# Minibinder design against a Palleronia PAS domain protein

The target is a PAS domain S-box-containing protein from Palleronia.

Target sequence: MTDTSTAGHGDHALPASVIEILSRSEVPIVFADAGLDDAPLIYANDAFCRLSGYDRDEVVGRNCRFLQPPQGAGPVRERIRAFMANDAKTQDRFLISNVRKSGERFLNLLYMSKLRRPGKPTLFLGSQFDITKFTARGADAFDDALASDIQQINALTSQSGWPMLSSTATLASSFETIIQAKLND

Starting binder sequence: SEAAIRERLRELVERAIEEHGLDPSPETRRKLREYLRIAYEFGEDPDDIGADPDLIALIARIVAES

Structure prediction before any mutation:
């Protein structure tokens, strides 16, 4: 595929083709740049803005920790820091208590991946899923919000476990693969 | 072992019920177990889960409201 993202690439951090895919997604997604001080967010899609309650211009330039409670995130914060510092590990996943701009607490199922860009620093990809109402809504209600393709993947992959976890892992892995391919162009 | 992890998570469930005044029904226990299992599956040692009062309190509130 000829990637037309080069038409506006200048000093831009992300290809237009990546931004186009992410802007249409209902999965909350962010990117952070490992080469900038304190790994600030450089992109957040509309789904993330709806999840967090913040506008994009309020979050770009800040480290994702702004979603954590004022007292910090306990032991999981140390695991995230360790993941970011470990060059050998390219993906990890976390369950985090986060706070929206409104002050409402939510459970964030976070998948993190490290993406490579030719000649550029590592890019952190964060895919997020709000599971605050998981048991109240059930796995089927959650899957209905994410489309029929997730149901088919669940039928093929989640034989005895929790379909929601299989669906979120599949979506996060799919975005990682697709975005990495676009970044290599 | 899986049996040891299951027992430690069961202890966390009972502690959460007691500390947060939850209904000690089988359904409350099942819901708590589900969320705590997710935390474990996402890499948290059961001792670390138990040492995160913000996480436990949020889970307890979610279960109580469901």

Every structure and effect described here comes from a computed prediction of the interface, not from measurement.

## Helix 2 and the neighbouring contacts

G43N/D54K on the binder: predicted binding is down against the starting sequence, which remains the parent. Loop residue G43 only grazes target R79, and N43 finds no stable partner. On helix 4, D54 lies near target R105, whereas K54 rests against target F134 in a different binding pose. Repulsion between lysine and R105 may contribute to the shift.

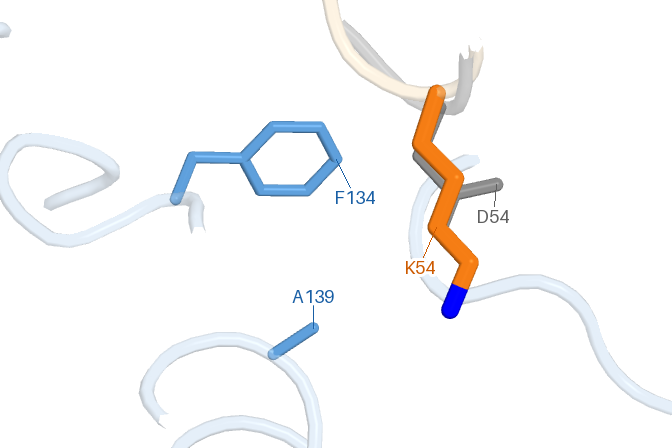
D54K near target F134 and A139, with the old binder laid onto the new pose, the old side chain gray, the new one orange and target residues blue. Dashes in these pictures mark polar contacts in a single prediction; the text counts only contacts that most of the models share.

Adding Y35R/F42E/D48E should make binding far weaker. In the parent sequence, Y35 lies against target L107, I131 and F134, F42 sits among target R93, F94, L109, Y111 and L165, and D48 touches target P75. The mutant cannot be placed reliably, probably because charges replace both helix 2 rings on a largely nonpolar surface.

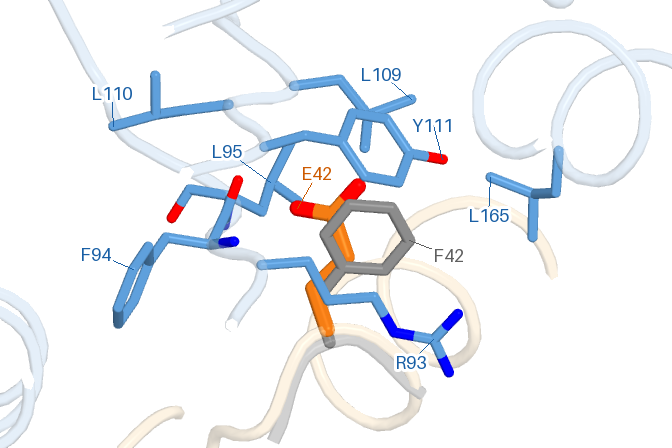
F42E laid onto the parent pose, near target F94, L109, Y111 and L165.

Once E34H/I38F is introduced, the modelled interaction weakens. Binder position 34 trades target W162 for A136, while F38 keeps target I131 and L165 but loses L95 and W162. Binder Y35 and F42 also lose hydrogen bonds, suggesting that the bulkier ring unseats helix 2.

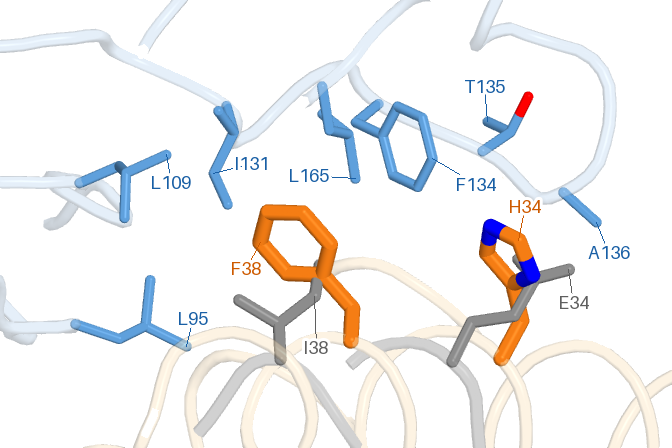
I38F and E34H with target L95, I131, A136 and L165.

The E44R/D54Q mutant is expected to lose much of its affinity. The parent's loop residue E44 touches target V76 and forms a salt bridge with target R79, while D54 makes only glancing contact. An arginine facing R79 could be repelled, but the mutant's placement is too uncertain to confirm this.

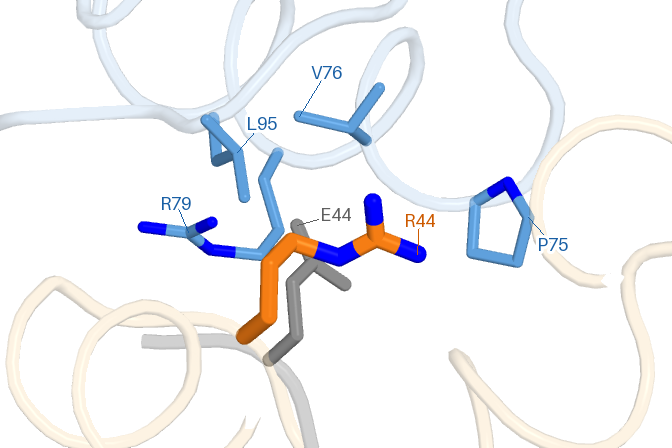
E44R overlaid on the parent pose, beside target V76 and R79.

The K31A/F42Y/I62T mutations compromise predicted affinity. Binder position 31 has no lasting contact in either form. Y42 adds a hydrogen bond to target Y111 but loses L165, and T62 on helix 4 keeps target T132 but loses L107. The lost nonpolar packing seems to outweigh the polar gains, which include a salt bridge from binder D54 to target R105.

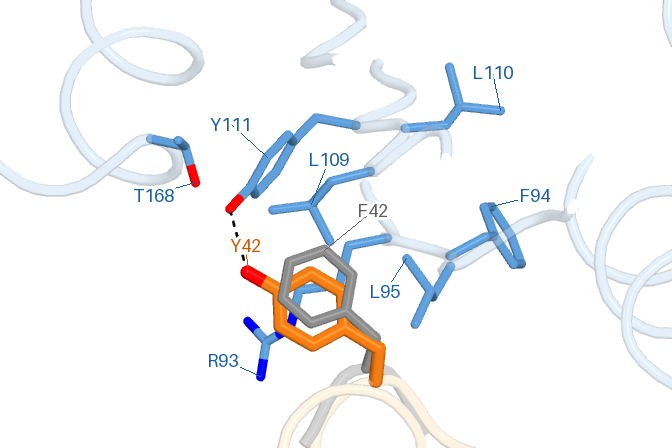
F42Y with target R93, F94, L109 and Y111.

With Y35T/F42Y on the binder, computed binding is far below that of the parent sequence, and no dependable pose emerges. Threonine is probably too short to replace the Y35 ring and its hydrogen bonds to the target backbone at I131, T132 and F134. The drop exceeds that of the previous F42Y mutant, which points to Y35T without isolating it.

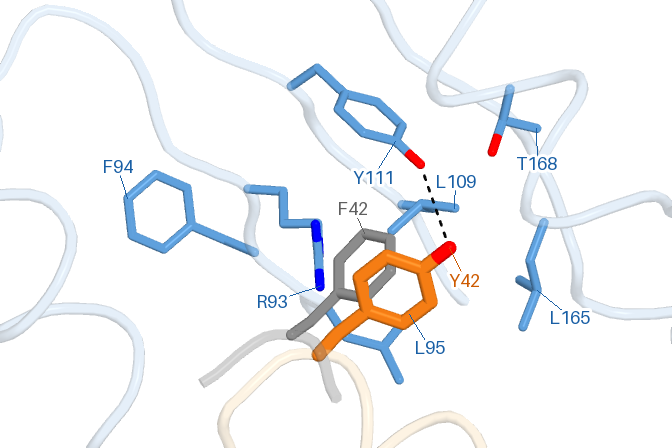
F42Y among target F94, L95, Y111 and L165.

Adding A39Y/F42Q/E44V should weaken binding sharply. The mutations put a large ring where binder A39 just brushes target L95, remove the F42 ring, and take away the charge that pairs with target R79. Any of these could matter, and the modelled complex is too uncertain to separate them.

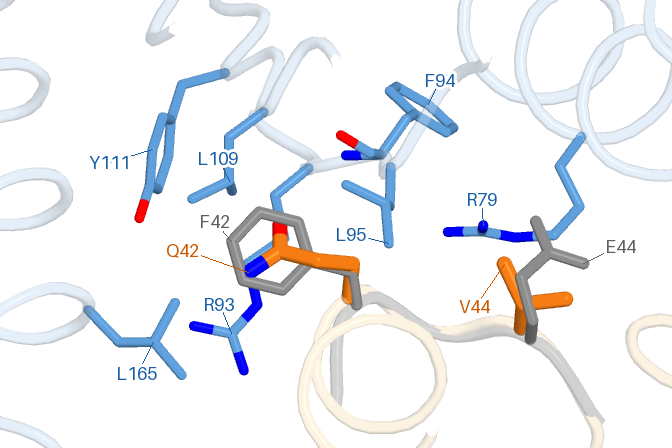
F42Q and E44V laid onto the parent pose, with target R79, F94, L95 and Y111.

Once Y35R/F42R/L58E is introduced, the predicted interaction weakens greatly, again without a trustworthy pose. Both helix 2 rings are gone, as is the helix 4 leucine that lies against target S97, R105, F106 and L107. Mutants with either charge at binder position 42 fare badly, consistent with a site that prefers a hydrophobic group.

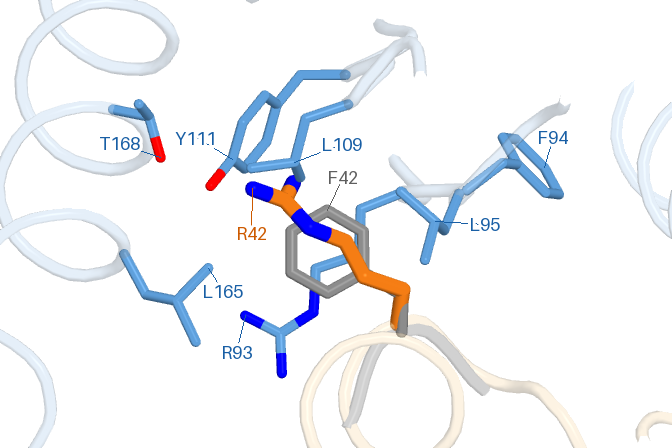
F42R superimposed on the parent pose, near target R93, F94, L109 and Y111.

## The polar edge and the W162 patch

The E44Q/A57S mutant is predicted to gain affinity and becomes the parent sequence. Binder Q44 gives up the salt bridge to target R79, stays against V76 and hydrogen bonds to the target backbone at L95, so the bridge appears dispensable. On helix 4, S57 forms a hydrogen bond to target R105 where alanine had no steady partner. Either new bond could account for the gain.

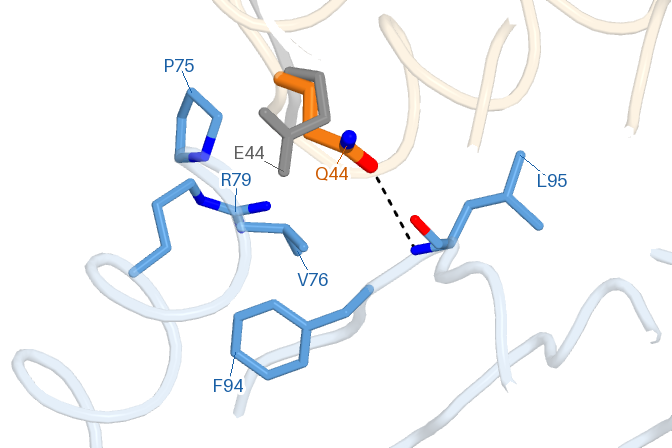
E44Q with target V76, R79 and L95.

The Y35N/D54P mutations severely reduce modelled affinity. In the new parent sequence, Y35 contacts target L107, T135 and W162, but N35 retains only T135. Binder P54 still touches target P69 and Q71 but loses the hydrogen bond to Q71. The missing ring is a likely cause, and new contacts near the binder's C terminus do not compensate.

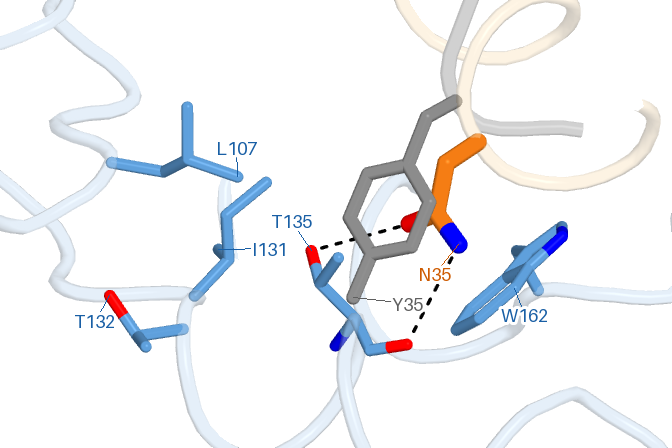
Y35N with target L107, T135 and W162.

E34R/I38L/D54E on the binder: predicted binding is up, and all three mutations carry forward. R34 makes a backbone hydrogen bond with target W162, and L38 keeps isoleucine's contacts with target L95, W162 and L165. E54 adds a hydrogen bond to target S97 and a salt bridge with target R105. Glutamate's extra methylene plausibly supplies the reach, although its contribution is not isolated.

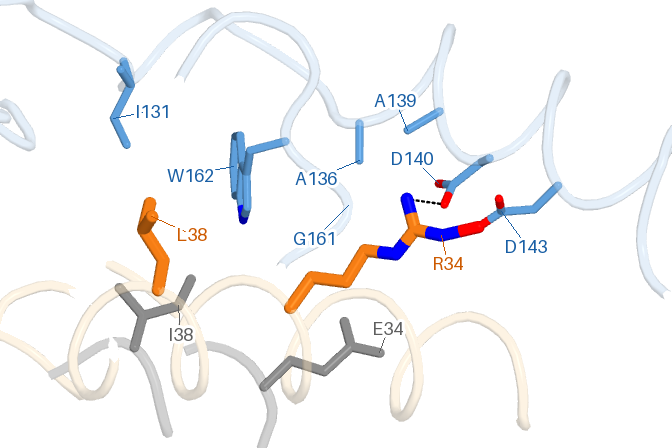
I38L and E34R with target I131, D140, G161 and W162.

Adding F42Y/I59L to this parent sequence should make binding weaker. L59 on helix 4 meets target L107 more fully than isoleucine does, but Y42 again gains a hydrogen bond to target Y111 while losing L165. Binder R34 also loses its backbone bond to target W162. The repeated exchange suggests that a hydroxyl spoils the fit of the ring at position 42.

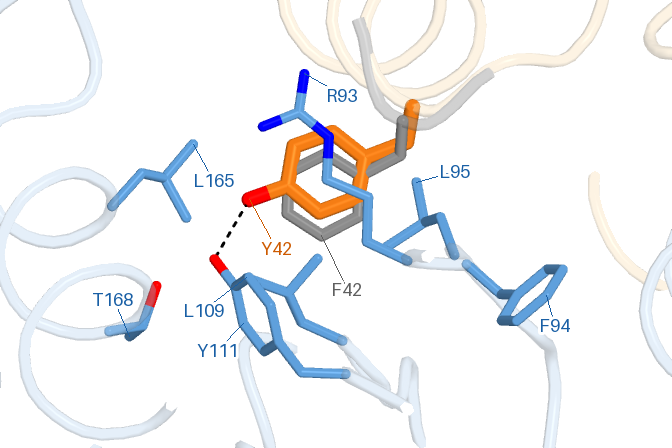
F42Y beside target L109, Y111, L165 and T168.

Once L38I/I62A is introduced, the computed interaction weakens. Binder I38 holds target L165 but loses L95 and W162, and the small A62 touches target T132 without reaching L107. Isoleucine at 38 makes those missing contacts in earlier parents, so its shape alone is an unlikely explanation. The loss of L107 echoes I62T and suggests that position 62 needs nonpolar bulk.

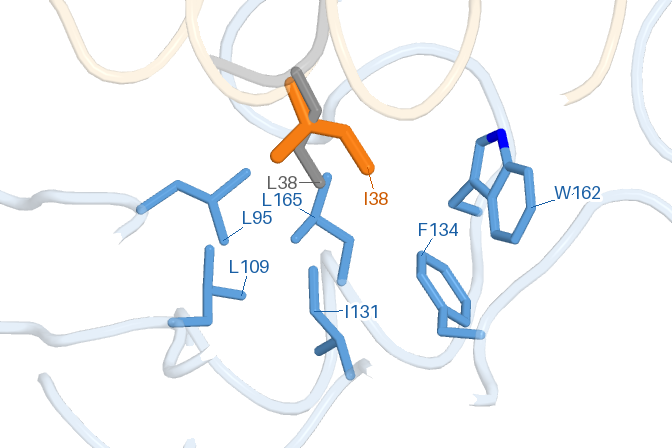
L38I with target L95, W162 and L165.

## Helix 4 and target R105

The G50A/R61Q mutant is expected to gain affinity and takes over as the parent sequence. Binder R61 hydrogen bonds to the backbone of target R105 but brings two positive charges close together. Neutral Q61 still bonds to R105, presumably without that penalty. A50 has no stable target contact, though alanine may steady helix 3, where neighbouring A51 now touches target P75.

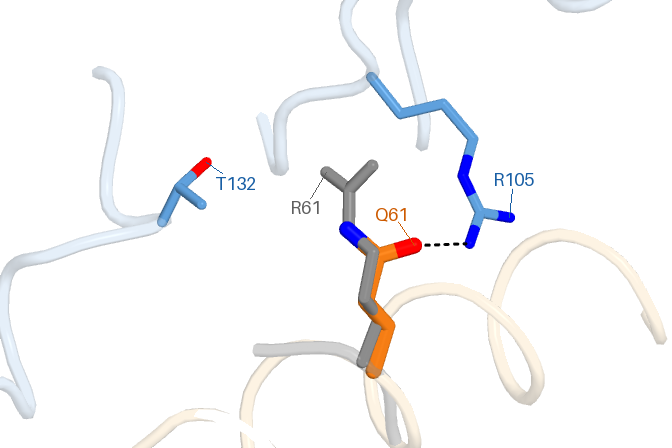
R61Q with target R105 and T132.

The L38A/E54D mutations cut predicted affinity sharply and are not kept. Binder A38 loses target W162 and L165 and only skims L95, while binder F42 also loses L165. The shorter D54 bonds to target Q71 in place of glutamate's contacts with P69, S97 and R105. Both side chains appear too short for their sites, and their effects cannot be separated.

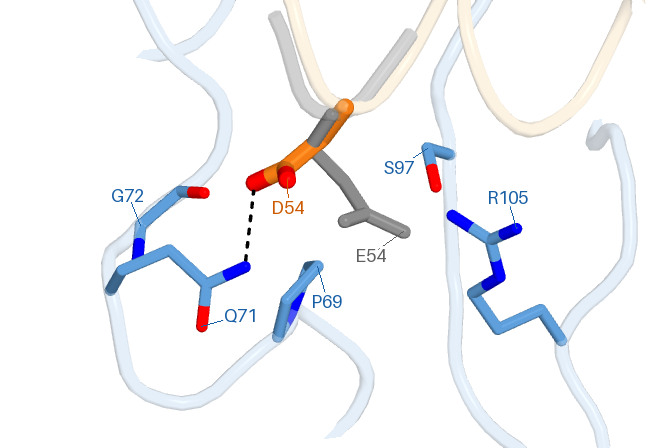
E54D with target P69, Q71, S97 and R105.

## The whole interface

The best design carries E34R/I38L/E44Q/G50A/D54E/A57S/R61Q. It is predicted to bind far better than the starting sequence, and its interface is modelled with confidence.

Final binder sequence: SEAAIRERLRELVERAIEEHGLDPSPETRRKLRRYLRLAYEFGQDPDDIAADPELISLIAQIVAES

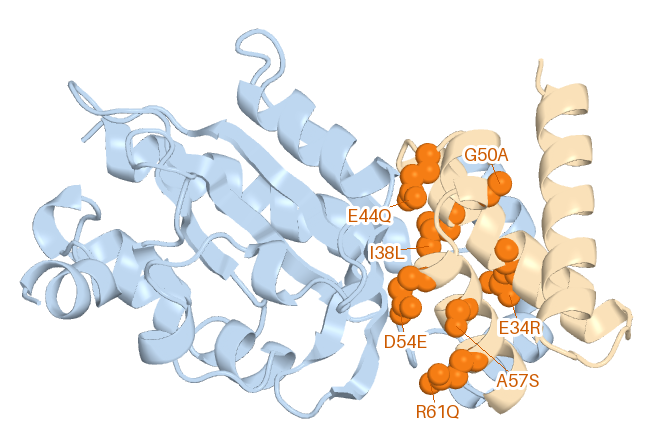
The final complex, with the target pale blue, the binder pale orange and side chains that differ from the start as orange spheres.

The predictions favor a hydrophobic centre on the binder. On helix 2, this means phenylalanine at 42 against target F94, L109, Y111 and L165, leucine at 38 against target L95, W162 and L165, and tyrosine at 35 against target L107 and W162. On helix 4, the large aliphatic side chains of L58 and I62 cover target L107.

Around that centre, they favor polar groups with suitable reach and charge. Target R105 pairs with glutamate at binder position 54 and with neutral hydrogen-bonding side chains at 57 and 61. Binder R34 engages target G161 and W162, binder D48, A51 and D52 lie against target P75, and position 44 accepts a neutral glutamine.

Because every mutant combines changes, preferences at single positions are inferences. With that limit, the predictions favor avoiding charged or small polar residues at binder position 35, charged or polar replacements at 42 (even tyrosine), alanine or phenylalanine at 38, smaller side chains at 62, and positive charges facing target R79 or R105.